User: I have a nanobody designed against von Willebrand factor A domain-containing protein 3B-like, from Hydra vulgaris.

Target sequence: RKLFGIIEGRSICIILDINPDDKQALAYFIKCLISLLKQQLVYVEKFNFIRAASEIITWQPHCVTVTPESVSNAVSWIMDLDLDVKNKSSTVLECLFYAINDTS

Starting nanobody: EVQLVESGGGVVQPGRSLRLSCAASGFPLFVYIMHWVRQAPGKGLEWIGWILLDGSTKYNPSLKSLVTISRDDSTNTLYLQMNSLRAEDTAIYYCARNNPSSPEPEIAYWGKGTLVTVSS

Structure prediction before any mutation:
């Protein structure tokens, strides 16, 4: 279970390298993630999530403004992840390039 | 499977209070933005309000003093408390789940609705 954050300026792009076994495990991860996001997103203006599946899967095409609403939707999006889709470590590098290109 | 089932509707007298329930299954309520929306006979949809993951709420300004949204995470149930009901509050009331693929609130899943009739 891995999270990677790329911070450039006042934006953060969070890369999800996770393969939860079931919805219960994902819900537990979400509770931990909510706490982490409260601590970390106060320092940035924009954010996004990217999943390193067989292809890059982004929550949004570009980083979006941090608001209570957008953070709530991003967390919900993670809860909706298709558990049959599996992450590939080779895709993490593509996610990093995508995130770097998006932060300008 | 995502399911939303509203209950608690019926005929009530003007001035009375009513609490509607929305039982959710297939997902935990606390992870999603949840809405209440209503539709009066022959009219369009009217947004009542939402509850965010942290429990904070926002309401349609025209209804703010009359409604309260809450949820019980242990029973996975969303509530709408309505006070001082008037004839114009007659409507079908829907609970709804937000579309998380949008950065802004946008409804993706609707309940079946429960009818509230305010009649003397």
């Amino acid at each position: 279970r891995k999270l990677f954050g790329i911070i450039e300026g006042r934006s953060i792009c969070i890369i999800l390298d996770i393969n939860p076994d079931d919805k219960q495990a994902l819900a537990y991860f979400i509770k931990c993630l909510i706490s982490l996001l409260k601590q970390q997103l106060v320092y940035v203006e924009k954010f996004n999530f990217i999943r390193a599946a067989s292809e890059i899967i982004t929550w949004q095409p570009h980083c979006v403004t941090v608001t209570p609403e957008s953070v709530s939707n991003a967390v919900s999006w993670i809860m909706d992840l298709d558990l049959d889709v599996k992450n590939k470590s080779s895709t993490v590098l593509e996610c990093l390039f995508y995130a770097i290109n998006d932060t300008s | 499977e995502v399911q939303l089932v509203e209950s608690g509707g019926g005929v009530v007298q003007p001035g009375r209070s009513l609490r509607l329930s929305c039982a959710a299954s297939g997902f935990p309520l606390f992870v999603y933005i949840m809405h209440w929306v209503r539709q009066a006979p022959g009219k369009g949809l009217e947004w009542i309000g939402w509850i965010l993951l942290d429990g904070s709420t926002k309401y349609n300004p025209s209804l703010k003093s009359l409604v309260t949204i809450s949820r019980d995470d242990s029973t996975n149930t969303l509530y709408l408390q309505m006070n001082s009901l008037r004839a114009e509050d007659t409507a079908i009331y829907y609970c709804a789940r937000n579309n998380p693929s949008s950065p802004e609130p946008e409804i993706a899943y609707w309940g079946k609705g429960t009818l509230v009739t305010v009649s003397s």

How does it sit on the target?

Expert: All three CDR loops gather around a largely helical surface. Numbering runs sequentially along each chain, with no antibody scheme. In CDR1, P28, V31 and Y32 surround target M79, while F30 rests on target K31. In CDR2, W50, L52 and K58 meet target E69, and L53 lies against target S72 and V75. CDR3 hydrogen-bonds to target W59, Q60 and N73, mostly through backbone atoms. The structures and binding effects described here are plausible, but all are computed and none is measured.

User: Binder Y32 packs against target S76, M79 and D80, and hydrogen-bonds to D80. What does Y32->R do?

Expert: This mutant is expected to be a weaker binder than the starting design, and it has no reliable pose. Arginine could in principle pair with D80, but its flexible, charged side chain is probably a poor substitute for a flat ring lying against M79.

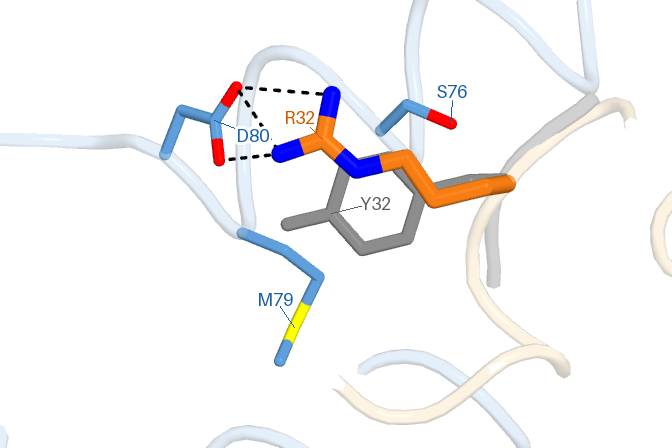
Y32->R beside target S76, M79 and D80, with the old side chain gray, the new one orange and target residues blue. These views use one predicted model apiece and draw its polar contacts as dashes; the discussion ignores those that don't recur across predictions.

User: In CDR3, S102 makes a backbone hydrogen bond to target N73. How about S102->T?

Expert: Predicted binding is about the same, so serine stays. Threonine keeps the bond to N73, and a backbone interaction probably has little to gain or lose from an extra side-chain methyl group.

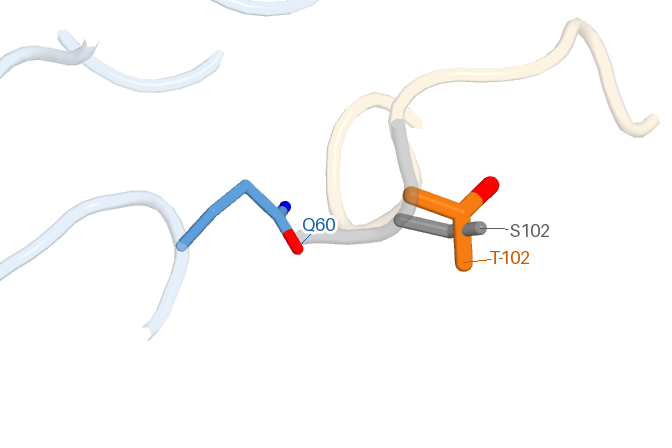
S102->T, shown with target Q60.

User: Its neighbor P103 rests on target W59, Q60 and V64. What happens with P103->T?

Expert: The mutant is expected to bind about as well as the starting design, and it is not kept. Threonine touches only Q60, while binder P100 gains a contact with target N73, which may offset the lost packing.

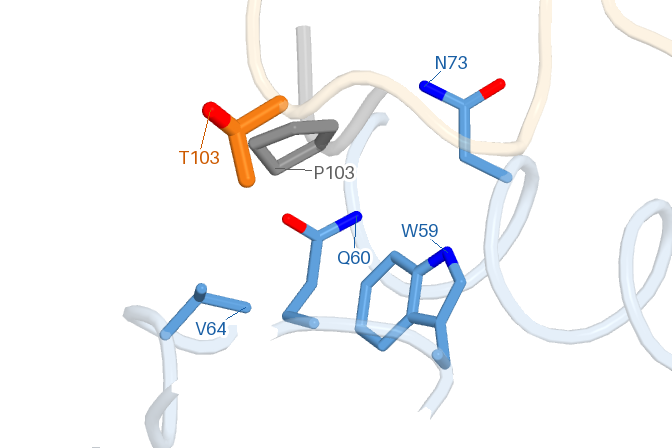
P103->T near target W59, Q60, V64 and N73.

User: And P103->H, against those same target residues?

Expert: No real change in binding is expected, so proline remains. Histidine preserves the packing on W59, Q60 and V64 and adds a hydrogen bond to Q60. That bond may merely replace one to water, which would bring little net gain.

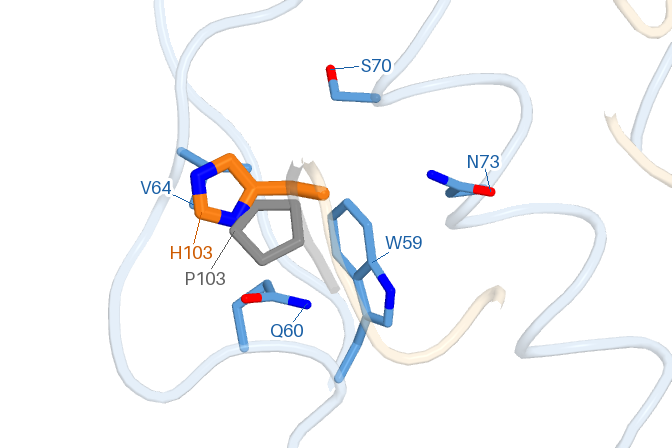
P103->H among target W59, Q60, V64, S70 and N73.

User: Binder N98, also in CDR3, hydrogen-bonds to target N73. What comes of N98->R?

Expert: A much weaker binder is expected. The mutant cannot be placed on the target with confidence, so its contacts are unknown. Asparagine offers a short, neutral partner for the amide of N73, and a long, charged arginine probably cannot fit the same arrangement.

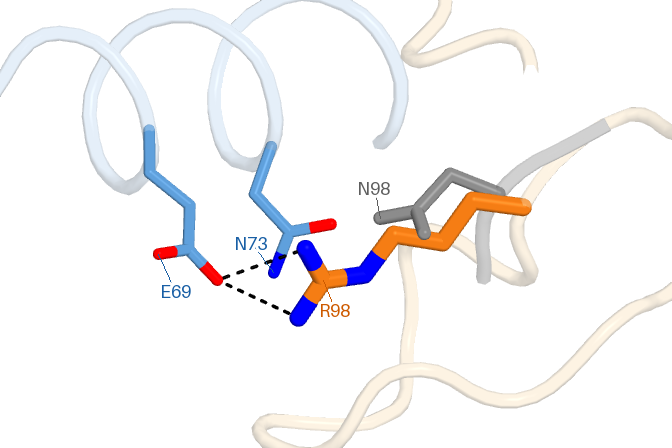
N98->R with target E69 and N73.

User: In CDR2, L52 lies against target P68 and E69. How does L52->E fare?

Expert: It is expected to be a weaker binder, and no dependable pose emerges. A likely reason is that glutamate removes nonpolar packing against P68 while bringing a negative charge close to the already negative E69.

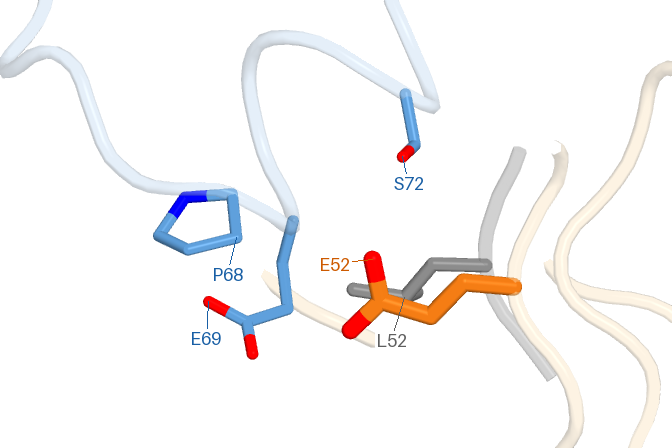
L52->E beside target P68, E69 and S72.

User: P28 in CDR1 touches target M79. What about P28->H?

Expert: The prediction is for weaker binding, so the starting design is still the current lead. Histidine finds no lasting contact with the target, and binder V31 loses its contact with target I30. Proline may both supply a small nonpolar surface for M79 and hold the loop in shape.

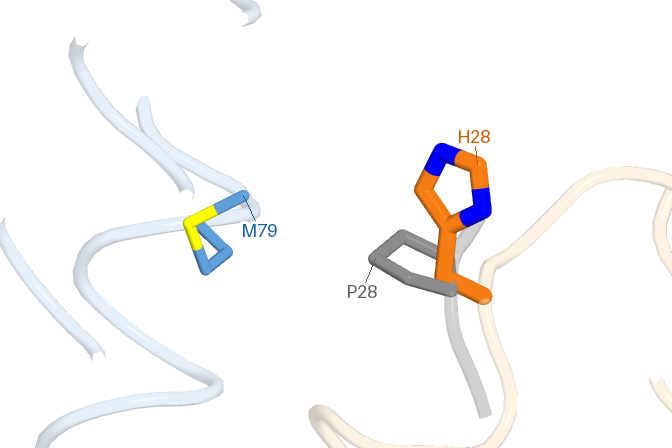
P28->H next to target M79.

User: Binder L53 sits against target S72 and V75. What is the effect of L53->V?

Expert: This mutant is expected to be a stronger binder, and it becomes the current lead. Valine gives up V75 but packs against target I34 and S72, and a backbone hydrogen bond to S72 appears. The shorter side chain plausibly lets CDR2 settle close enough to form that bond while still presenting a nonpolar surface.

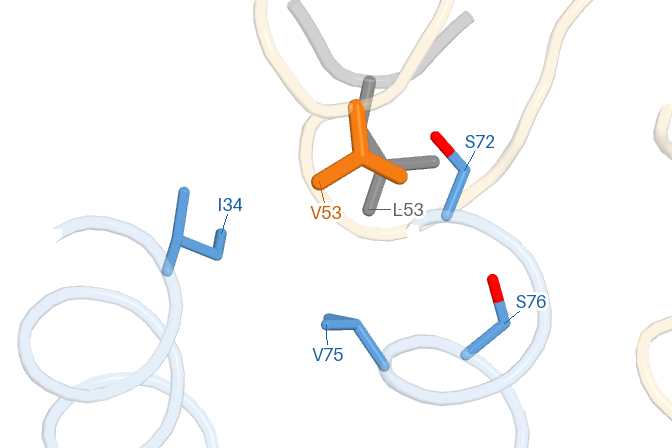
L53->V with target I34, S72, V75 and S76.

User: With V53 in place, what does P103->M do where proline meets target W59, Q60 and V64?

Expert: Expected binding is on a par with the current lead, and the mutation is not carried forward. Methionine keeps those contacts and reaches target S70. Elsewhere, binder V53 loses target I34 and binder P105 loses target E69, so the gain and losses may cancel.

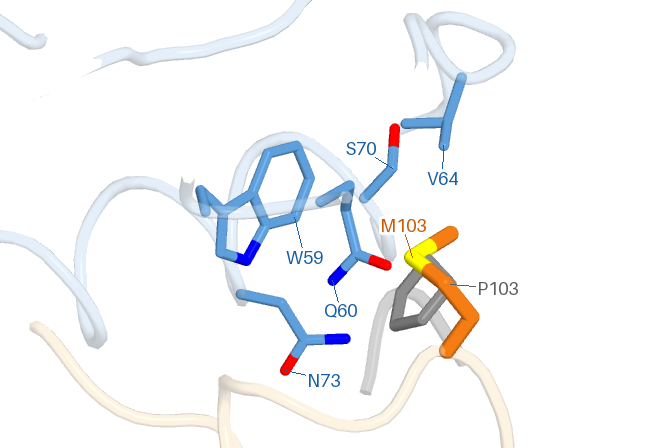
P103->M among target W59, Q60, V64, S70 and N73.

User: How about P103->G on that same patch?

Expert: Here a weaker binder is expected. Glycine only grazes target Q60 and no longer reaches W59 or V64. Having no side chain, it offers little to pack with, and it probably loosens the loop too.

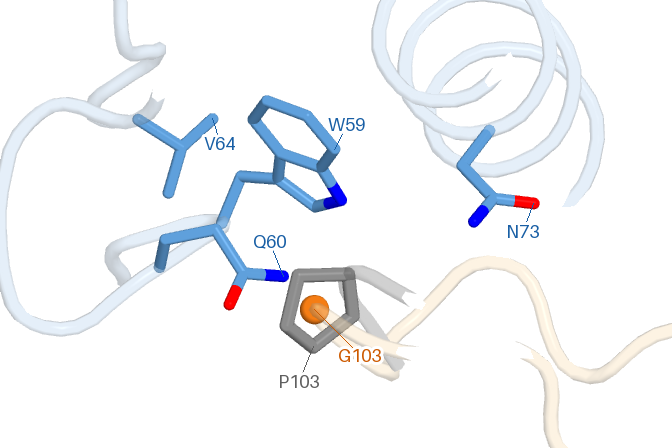
P103->G near target W59, Q60, V64 and N73.

User: Back at binder N98, the hydrogen-bond partner of target N73, what does N98->D do?

Expert: The mutant is expected to be a far weaker binder than the current lead, with no trustworthy pose. Aspartate is nearly the size of asparagine, so bulk alone cannot explain both this result and the one for arginine. Both introduce a charge, which suggests that the site prefers a neutral amide.

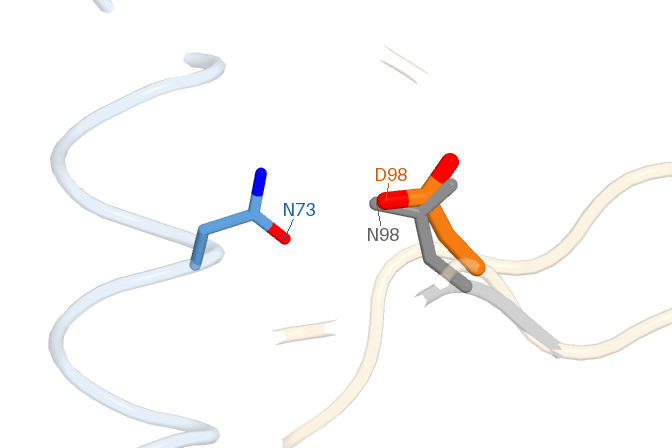
N98->D laid onto the earlier design's pose, with target N73.

User: D54 in CDR2 has no consistent contact with the target. What happens with D54->S?

Expert: Binding is predicted to be weaker, so aspartate stays. Serine just brushes target S72, and the contacts do not explain the loss.

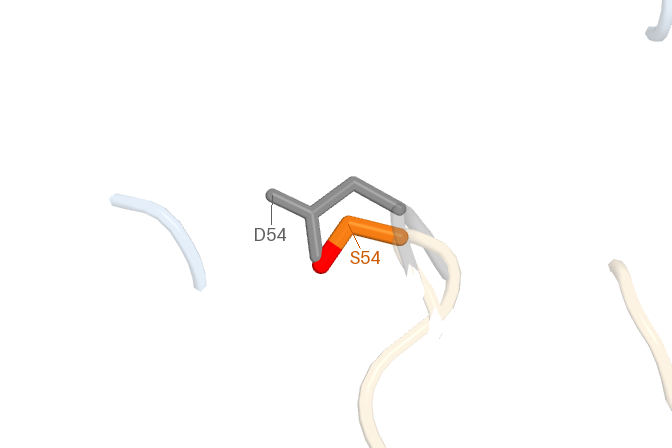
D54->S, with no target residue close enough to draw.

User: And P103->Y, which replaces the proline on target W59, Q60 and V64 with an aromatic ring?

Expert: That gives what is expected to be a weaker binder. Tyrosine contacts W59, V64 and target S70 but loses Q60. Since histidine and methionine are tolerated, added size need not hurt, though this larger rigid ring may be harder to seat.

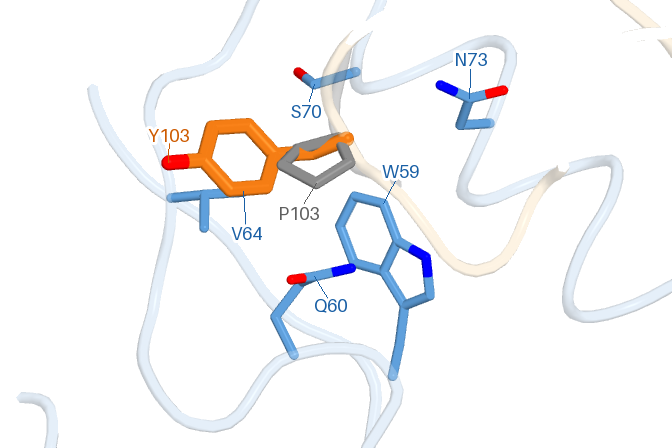
P103->Y among target W59, Q60, V64, S70 and N73.

User: Binder N99 makes only glancing contact with target N73. What does N99->S bring?

Expert: A stronger binder is expected, so the current lead now carries both V53 and S99. Serine touches N73 just as lightly, leaving the gain unexplained by contacts. A smaller residue might help CDR3 adopt its bound shape, but that is conjecture.

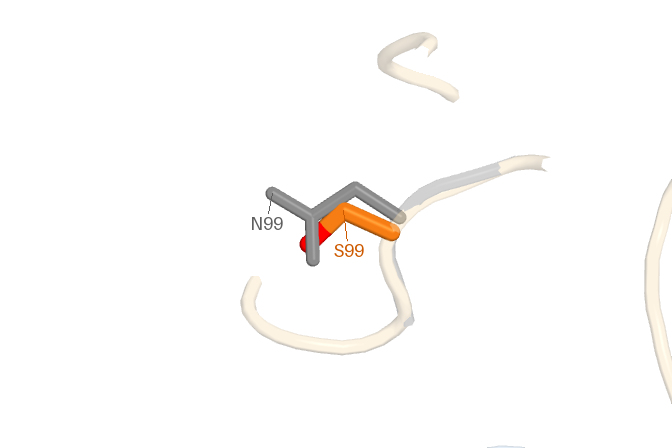
N99->S, with no target residue near enough to show.

User: On that background, how does P103->I compare with proline's packing on target W59, Q60 and V64?

Expert: It is expected to be a much weaker binder. Isoleucine retains Q60 and V64 but loses W59. In addition, binder F30 loses a contact it has with target I34 in the current lead, and binder P105 loses target E69. Threonine also lacks the W59 contact and is also branched near the backbone, yet is tolerated in the starting design, so neither feature is a sufficient explanation. The distant losses may reflect a wider shift in how the nanobody sits.

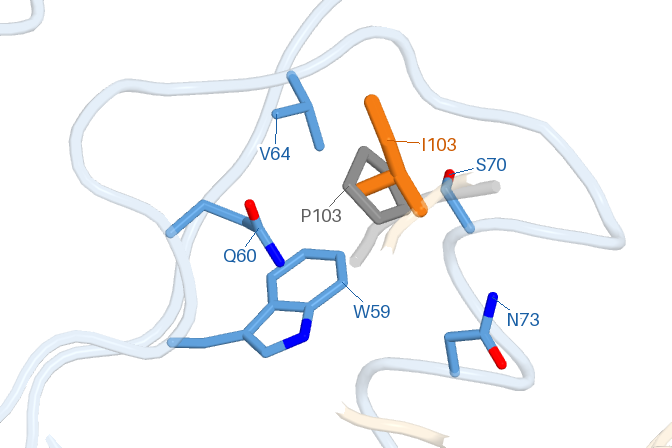
P103->I among target W59, Q60, V64, S70 and N73.

User: In CDR1, V31 packs against target I30, V75 and M79, with a backbone hydrogen bond to target S76. What about V31->A?

Expert: This mutant is expected to be a stronger binder and takes over as the current lead. Alanine keeps the S76 bond and the M79 contact while giving up I30 and V75. Other binder residues fill in: F30 gains target A27 and I30, and V53 gains target V75, although L52 loses target E69. Trimming the valine probably makes room for F30 and V53 to close in on this nonpolar surface.

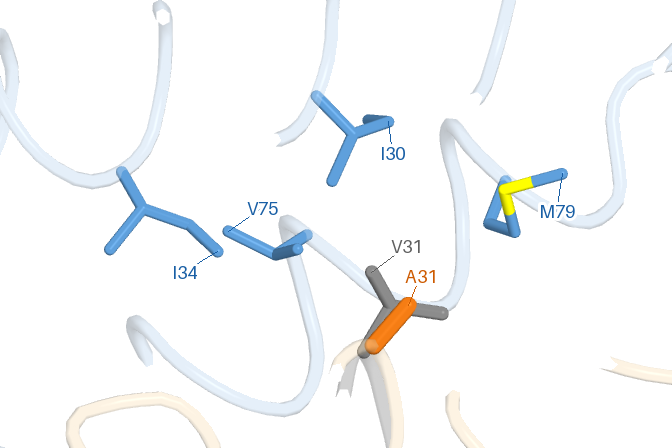
V31->A with target I30, I34, V75 and M79.

User: Which design comes out best overall?

Expert: The one combining L53->V, N99->S and V31->A. It is expected to be a much stronger binder than the starting design, and its interface is predicted with confidence.

Final nanobody: EVQLVESGGGVVQPGRSLRLSCAASGFPLFAYIMHWVRQAPGKGLEWIGWILVDGSTKYNPSLKSLVTISRDDSTNTLYLQMNSLRAEDTAIYYCARNSPSSPEPEIAYWGKGTLVTVSS

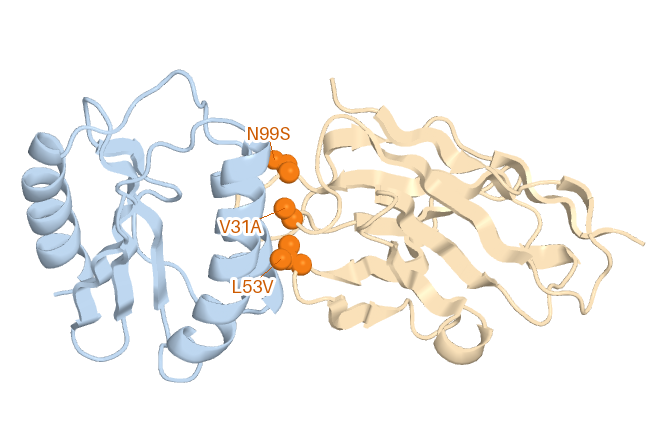
The whole final complex, with the target pale blue, the binder pale orange and the side chains changed by V31->A, L53->V and N99->S as orange spheres.

User: So what does this target want from a binder?

Expert: The predictions favor closely fitted nonpolar side chains over target A27, I30, I34, V75 and M79. Binder F30 supplies a large ring and P28 rests on M79, while alanine at 31 and valine at 53 do better than their larger predecessors. Position 32 favors tyrosine, which both packs and hydrogen-bonds to target D80, and in the final design binder R97 forms a salt bridge to D80 as well. Around target P68 and E69, binder I33, W50, L52 and P105 provide uncharged packing.

Along target W59, Q60 and N73, the predictions favor a CDR3 with neutral asparagine at 98, a small serine at 99, and backbone hydrogen bonds from P100, S101, S102 and E104. Nothing tried at 103 improves on proline: threonine, histidine and methionine are tolerated, whereas glycine, tyrosine and especially isoleucine are disfavored.

The other changes to avoid are a charge at 98 above all, along with arginine at 32, glutamate at 52, histidine at 28 and serine at 54. Positions 54 and 99 also show that residues with almost no target contact can still shift predicted binding.